Student: The target is a bacterial RNA polymerase sigma factor. Its site is mostly helical, mixing nonpolar and charged side chains.

Target sequence: MRAYVIKQETELRVDNERTVTEPGLSDEAAIRRVLQGERNAYEVIMRRYNQRLFRIARSYIRDEDEIEDVVQETYIKAYEQLHRFEFRSRFSTWLTRILMNEALARARRQQRFSPLAPDGQDDPGAERRQHALAPEKETPMERLMNAELKEILEKAVDDLPEKYRLVYMMREVEGMSVAETSECLAITQTNVKVRVNRAKEMLRGTISGFYQQEEVFEFNLVRCDRIVKGVLERIGAR

Starting minibinder, 71 residues: MDVEKIKKMIEKLSKEDLKEGIYKARRAADLLILLYKLSDDKKERKELQDNITKAMTLHKLFLEEYERRNR

Predicted structure:
Amino acid sequence: MRAYVIKQETELRVDNERTVTEPGLSDEAAIRRVLQGERNAYEVIMRRYNQRLFRIARSYIRDEDEIEDVVQETYIKAYEQLHRFEFRSRFSTWLTRILMNEALARARRQQRFSPLAPDGQDDPGAERRQHALAPEKETPMERLMNAELKEILEKAVDDLPEKYRLVYMMREVEGMSVAETSECLAITQTNVKVRVNRAKEMLRGTISGFYQQEEVFEFNLVRCDRIVKGVLERIGAR
Amino acid sequence: MDVEKIKKMIEKLSKEDLKEGIYKARRAADLLILLYKLSDDKKERKELQDNITKAMTLHKLFLEEYERRNR
């Protein structure tokens, strides 16, 4: 009976294509199908949350292969404990907390293994190799400039203290609500807002440093012309 | 910003300096846009917007000269 009702609702939603096409299967519906033995419905969950989980894990771990391992472990643990999820909170919040526990544990092992992993051996080369990855539809010059800006922002975010980096990633990068972020981090909504503001202030400070260091082209253009005119006037070659 | 005066200065640049100007003007605009997105203060946002406009105007002028030379 229950499978028939679910199938009928799906067929009716197909008849109302706009709603079904855009939002897709809800978390609750996908989870209930997984619990009934339809494991392929878990793919809906994983594809929905992959980017979010990866970006949050990056708040703890820099090595992307390790982040992928952590995300996989998160999904496996969530699958094994899915029958215990009681829908008293959002599934996204529950899943994100599992990720944070896995990522924190992995980061602590990495901290012991290479607390300054950045002997620097990979960073210079990694910079240039990362520049080879480009979004579609960009010109070669735009890809280079976007890669440099991305590196500046990534470094600025990496330099944030962990609690500010987490809140910034959740609120500004992943677009999680104040309420969702508050639940994931187990802090007040006021504290979420305060931490976001402090994170932005720190990022502005860092980004301003890069702007000031690289903003000379306008003054150099005017200064150069002034020097040339001054010399020409003195030697009478005008 | 005096656009016509800037145009005349740009016309005198070497090919290498023109290419550098294109790159730096765009980079400055992008950094300023990022700072704008990170700011909540009205006065700071207004100043940033003005500087974004200047940087993008410079970028446009550099590109127009580059394209003129390559026609």
């Amino acid at each position: 009976m229950r499978a028939y009702v679910i199938k009928q609702e799906t067929e009716l939603r197909v008849d109302n294509e706009r709603t079904v096409t855009e939002p897709g299967l809800s978390d609750e519906a996908a989870i209930r199908r997984v619990l009934q033995g339809e494991r392929n419905a878990y793919e809906v969950i994983m594809r929905r949350y992959n980017q979010r989980l990866f970006r949050i894990a990056r708040s703890y771990i820099r090595d992307e292969d390790e982040i992928e391992d952590v995300v996989q472990e998160t999904y496996i643990k969530a699958y094994e404990q899915l029958h215990r999820f009681e829908f008293r909170s959002r599934f996204s919040t529950w899943l994100t907390r599992i990720l944070m526990n896995e990522a924190l544990a992995r980061a602590r092992r990495q901290q012991r293994f290479s607390p300054l992993a950045p002997d620097g051996q990979d960073d210079p080369g990694a910079e240039r190799r990362q520049h080879a990855l480009a979004p579609e539809k960009e010109t070669p010059m735009e890809r280079l400039m976007n890669a440099e800006l991305k590196e500046i922002l990534e470094k600025a975010v990496d330099d944030l203290p962990e609690k500010y980096r987490l809140v910034y990633m959740m609120r500004e990068v992943e677009g999680m609500s104040v309420a969702e972020t508050s639940e994931c981090l187990a802090i007040t909504q006021t504290n979420v807002k305060v931490r976001v503001n402090r994170a932005k202030e720190m990022l502005r400070g860092t980004i301003s440093g890069f702007y000031q260091q690289e903003e000379v082209f306008e003054f150099n253009l005017v200064r150069c012309d002034r020097i040339v005119k001054g010399v020409l006037e003195r030697i009478g070659a005008r | 910003m005096d656009v016509e005066k800037i145009k005349k200065m740009i016309e005198k640049l070497s090919k290498e300096d023109l290419k550098e100007g294109i790159y730096k003007a765009r980079r400055a605009a992008d950094l300023l846009i990022l700072l704008y997105k990170l700011s909540d203060d009205k006065k700071e946002r207004k100043e940033l917007q003005d500087n974004i406009t200047k940087a993008m105007t410079l970028h446009k002028l550099f590109l127009e000269e580059y394209e003129r030379r390559n026609r």

How are substitutions in the binder judged?

Tutor: Each mutant is compared with the parent sequence, meaning the best design so far. Structures and outcomes alike come from computer predictions of the interface, not from measurements.

Student: What do p.Asp30Ala in helix 2 and p.Leu63Phe in helix 3 do?

Tutor: Predicted binding is improved, and both are kept. Ala30 retains the aspartate's contact with target Leu149 and adds Glu148, while Phe63 reaches target Met141, where leucine had no steady partner. The binder also shifts. Removing a negative charge near target Glu148 and adding nonpolar surface could each help.

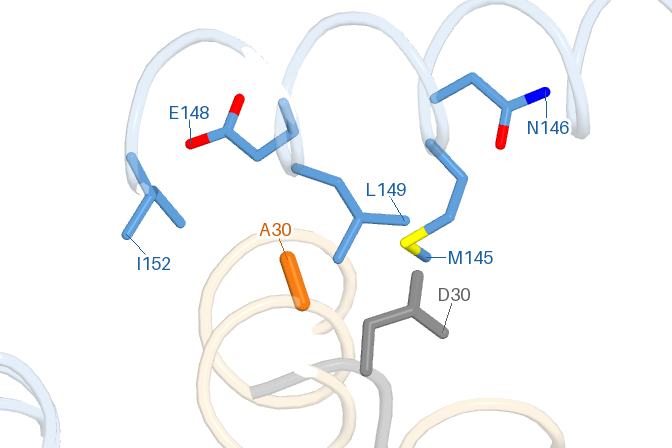
p.Asp30Ala, old side chain gray and new orange, with target residues including Glu148 and Leu149 in blue. These views use one predicted model apiece and draw its polar contacts as dashes; the discussion ignores those that don't recur across predictions.

Student: What about p.Ala30Tyr, p.Leu35Trp and p.Phe62Tyr?

Tutor: The modelled interaction gets weaker. Tyr30 loses target Glu148, Trp35 trades target Ile207 for Tyr211, and Tyr62 only grazes target Phe217 and Leu221, against which phenylalanine rested. The binder moves, perhaps to accommodate the bulk.

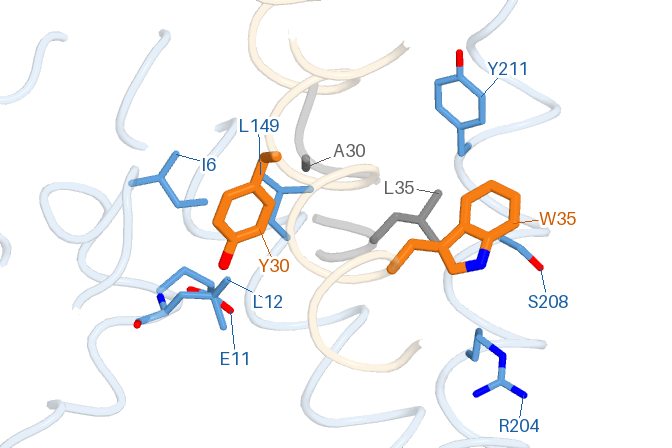
p.Leu35Trp and p.Ala30Tyr with target Leu149, Arg204, Ser208 and Tyr211.

Student: And p.Ala30Leu with p.Leu34His, both in helix 2?

Tutor: Predicted binding is greatly reduced, with no reliable placement of the binder. Its Leu34 normally sits among target Leu149, Ile152, Leu153 and Ile207. Polar histidine probably suits that patch poorly, though Leu30 may also crowd the interface.

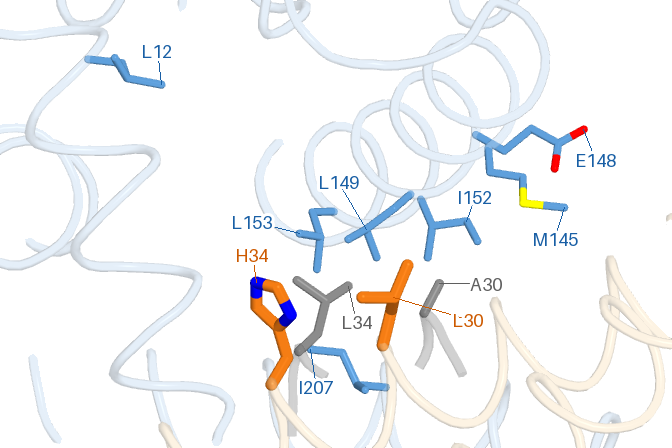
p.Leu34His and p.Ala30Leu with target Leu149, Ile152, Leu153 and Ile207.

Student: How does p.His59Tyr in helix 3 fare?

Tutor: It is computed to be favorable and joins the parent sequence. Histidine touched only target Met141; tyrosine keeps that contact, hydrogen-bonds to the same residue's backbone and reaches target Met145. The longer side chain seems to cover both methionines while anchoring its hydroxyl.

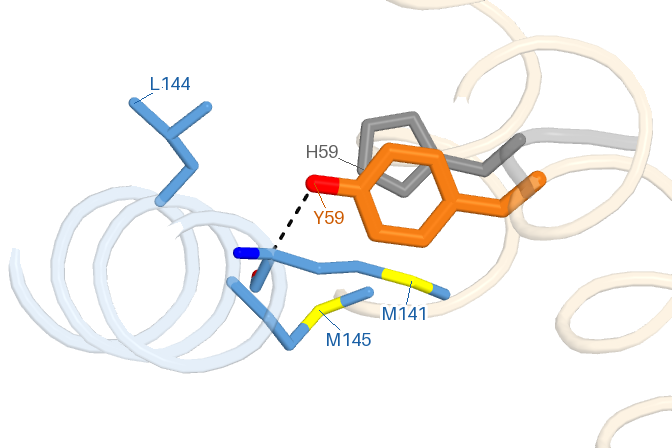
p.His59Tyr with target Met141, Leu144 and Met145.

Student: What happens with p.Met9Lys in helix 1?

Tutor: Predicted binding is essentially unchanged, so Met9 stays. Both side chains touch target Asp225, and lysine adds a salt bridge, whose benefit may be offset by the cost of drawing charges out of water.

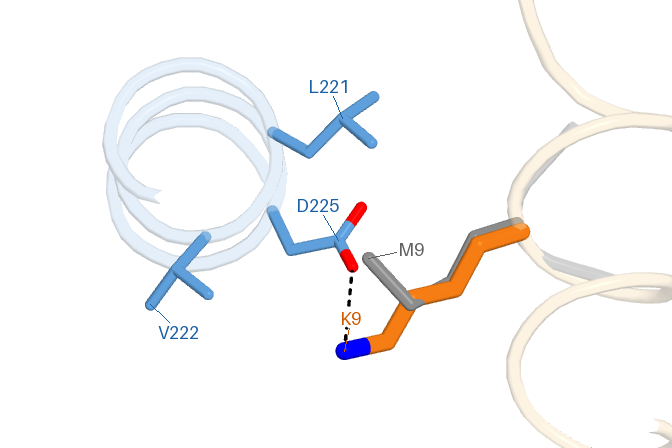
p.Met9Lys with target Leu221, Val222 and Asp225.

Student: And p.Leu34Ile?

Tutor: It is computed to be about neutral and is not kept. Isoleucine meets the same target residues, Leu149, Ile152, Leu153 and Ile207, suggesting that this patch accepts either branching pattern.

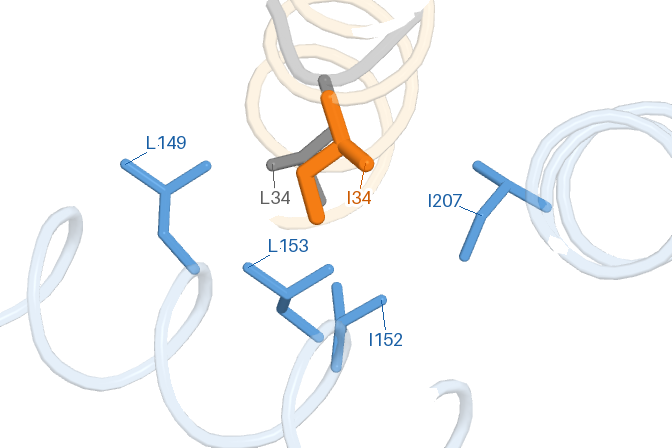
p.Leu34Ile with target Leu149, Ile152, Leu153 and Ile207.

Student: What of the helix 3 mutant with p.Tyr59Leu and p.Phe62Tyr?

Tutor: Predicted binding is weaker. Leu59 still touches target Met141 but loses the backbone hydrogen bond and Met145. Tyr62 gives up target Phe217 and only brushes Leu221. Either loss could be responsible.

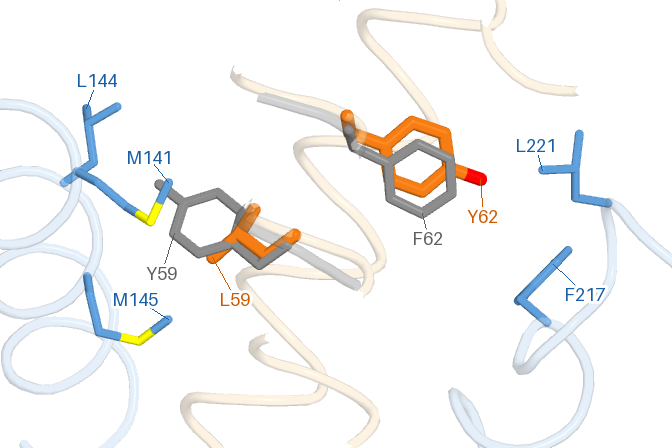
p.Tyr59Leu and p.Phe62Tyr with target Met141, Met145, Phe217 and Leu221.

Student: What does p.Arg26Met do in helix 2?

Tutor: This substitution is computed to be unfavorable. Methionine preserves the packing against target Leu144, Met145 and Glu148 but cannot form arginine's salt bridge to Glu148, so the charge appears to matter here.

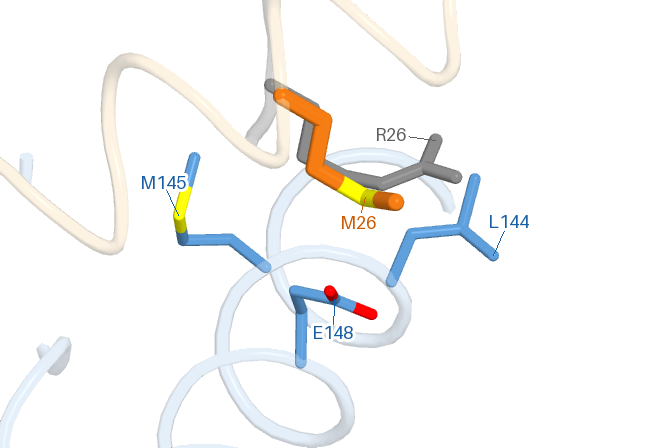
p.Arg26Met with target Leu144, Met145 and Glu148.

Student: And next door, p.Arg27Tyr with p.Ala28Ile?

Tutor: The modelled interaction stays about the same, and neither is adopted. Tyr27 forfeits salt bridges to target Glu148 and Glu214 but lies against Ile152 and Glu214. Ile28 meets target Glu214, whereas alanine skimmed Tyr211. New packing may balance the lost charge pairs.

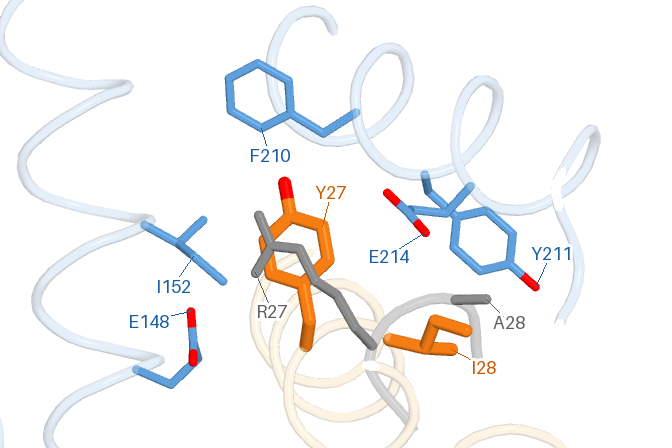
p.Arg27Tyr and p.Ala28Ile with target Glu148, Ile152, Tyr211 and Glu214.

Student: How about p.Met9His, p.Tyr23Phe and p.Glu44Arg, one in each helix?

Tutor: Predicted binding is about unchanged, so the parent sequence stands. His9 exchanges target Asp225 for Cys224 and Val228. Either ring at binder position 23 hardly reaches target Glu148, and binder position 44 has no consistent partner in this comparison.

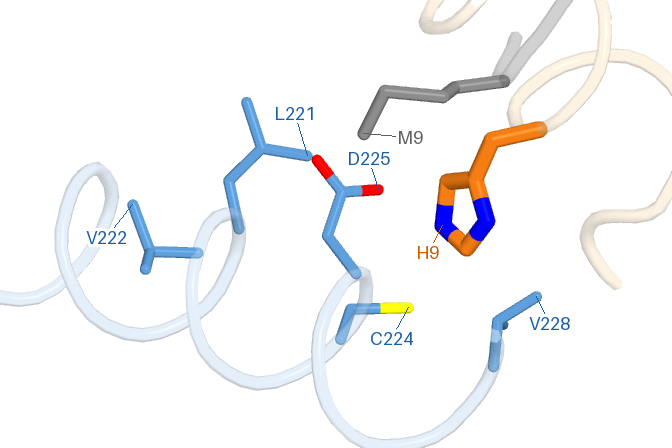
p.Met9His with target Cys224, Asp225 and Val228.

Student: What comes of p.Glu20Ile, p.Ala28Lys and p.Lys37Glu along helix 2?

Tutor: Predicted binding is stronger, and all three carry forward. Lys28 rests on target Tyr211, which alanine only skimmed, and forms a salt bridge with Glu215. Unlike the unengaged lysine before it, Glu37 pairs with target Arg2 and hydrogen-bonds to the backbone of Ala3. Ile20 loses glutamate's faint contact with target Phe217. The new charge pairs are a plausible cause, but no substitution is isolated.

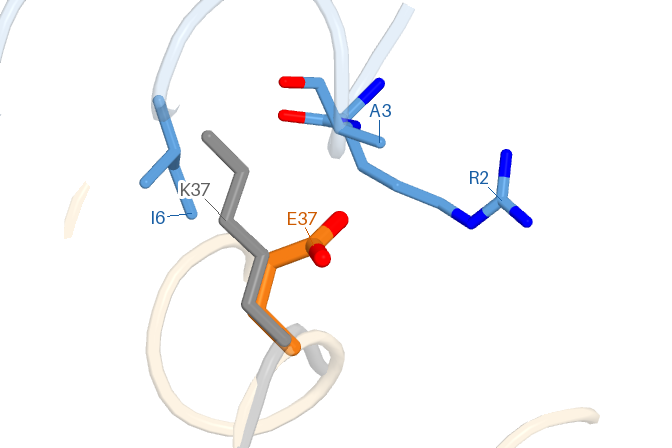
p.Lys37Glu with target Arg2, Ala3 and Ile6.

Student: How does p.Leu34Ile behave in this parent sequence?

Tutor: Again, predicted binding is effectively unchanged. The similarly sized isoleucine keeps the same nonpolar partners on the target, and leucine is retained.

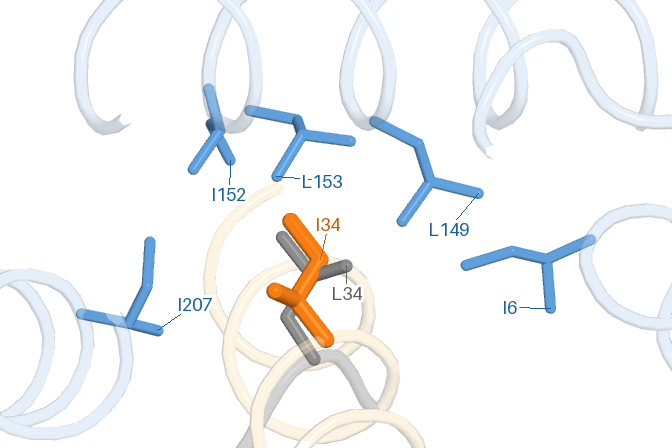
p.Leu34Ile with target Ile6, Leu149, Ile152, Leu153 and Ile207.

Student: And p.Lys60Arg in helix 3?

Tutor: The modelled interaction holds roughly level, so Lys60 remains. Both long, positive side chains lie against target Met141, and arginine finds no additional partner.

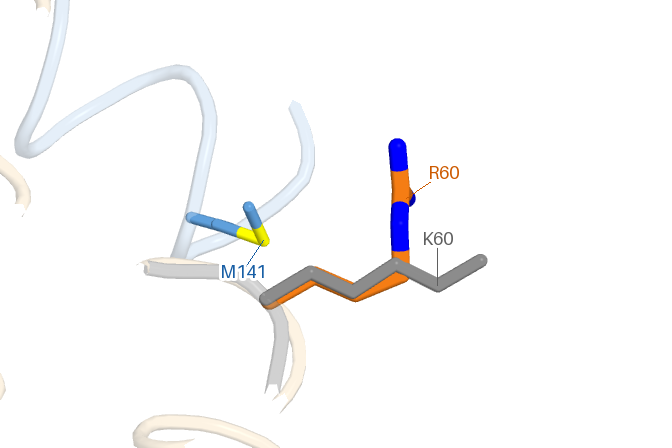
p.Lys60Arg with target Met141.

Student: What about p.Tyr23Lys?

Tutor: This mutant is computed to be about neutral and is set aside. Tyrosine scarcely meets target Glu148, and lysine makes no lasting contact despite its complementary charge.

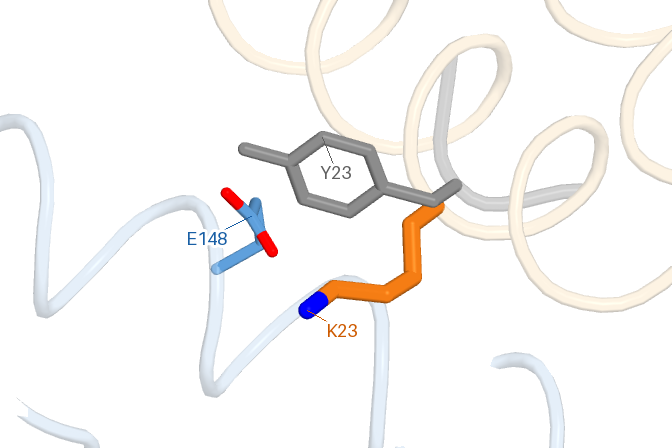
p.Tyr23Lys with target Glu148.

Student: What if p.Asp17Asn and p.Leu34Ile in helix 2 accompany p.Thr53Asn in helix 3?

Tutor: Predicted binding is nearly unchanged, and none is kept. Asn17 gains hydrogen bonds to target Asp225 and the Leu221 backbone, where aspartate had no steady contact. Ile34 loses target Leu153, binder Met9 and Phe62 lose target Leu221, and binder position 53 stays unengaged. Gains and losses may cancel.

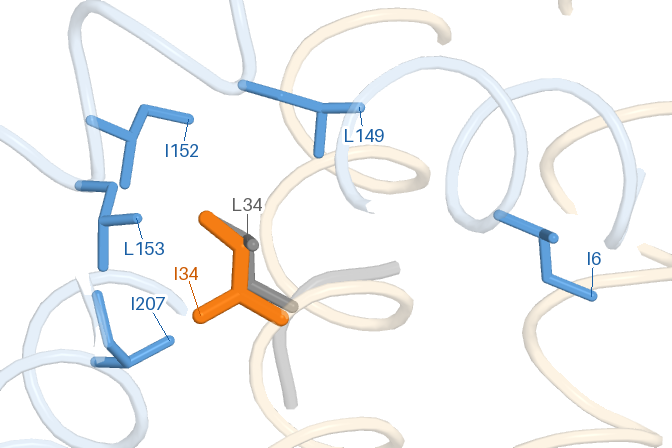
p.Leu34Ile with target Leu149, Ile152, Leu153 and Ile207.

Student: And p.Lys28Tyr, p.Ile33Phe and p.Leu34Phe in helix 2?

Tutor: The modelled interaction gets far weaker, leaving no dependable bound arrangement. Tyrosine cannot reproduce lysine's salt bridge to target Glu215, and the phenylalanines may overcrowd target Leu149, which binder Ile33 and Leu34 both touched. The individual effects cannot be separated.

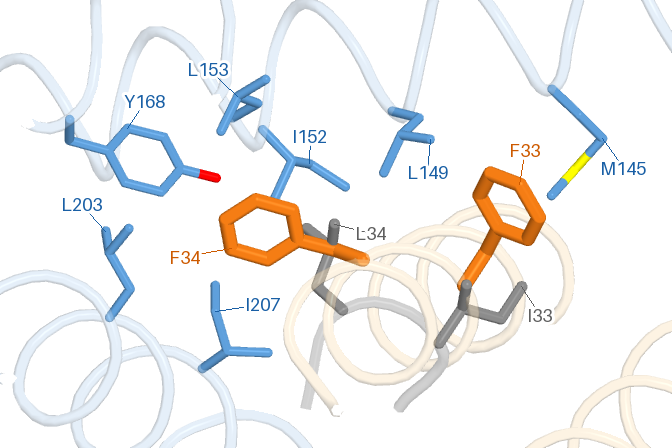
p.Leu34Phe and p.Ile33Phe with target Leu149, Ile152, Leu153 and Ile207.

Student: Which design is best overall?

Tutor: The one carrying p.Glu20Ile, p.Ala28Lys, p.Asp30Ala, p.Lys37Glu, p.His59Tyr and p.Leu63Phe. Its predicted binding is far stronger than the starting design's, with a confidently modelled interface.

Final sequence: MDVEKIKKMIEKLSKEDLKIGIYKARRKAALLILLYELSDDKKERKELQDNITKAMTLYKLFFEEYERRNR

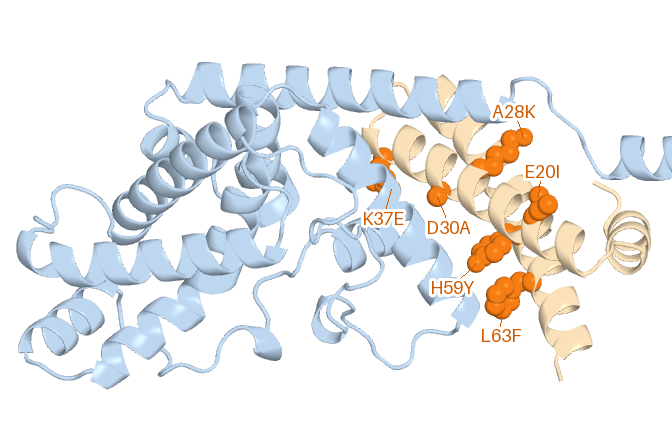
The final complex, target pale blue and binder pale orange, with side chains that differ from the start as orange spheres.

Student: So what does this target want from a binder?

Tutor: The predictions favor an aliphatic face on helix 2, with binder Leu31, Leu34, Leu35 and Leu38 covering the target surface around Leu149, Ile152, Leu203, Ile207 and Tyr211. Binder position 34 accepts leucine or isoleucine, and small alanine appears to suit position 30. On helix 3, they favor Tyr59 against target Met141 and Met145, with Phe63 alongside.

Around that core, they favor complementary charge: binder Arg26 facing target Glu148 and, less certainly, binder Lys28 and Glu37 facing target Glu215 and Arg2. The substitutions at binder positions 9, 23 and 60 make little predicted difference.

The predictions argue against removing the charge at binder position 26. They also disfavor bulk at 30, 33 or 35, rings at 34, leucine at 59 and tyrosine at 28 or 62, although those warnings all come from combined substitutions.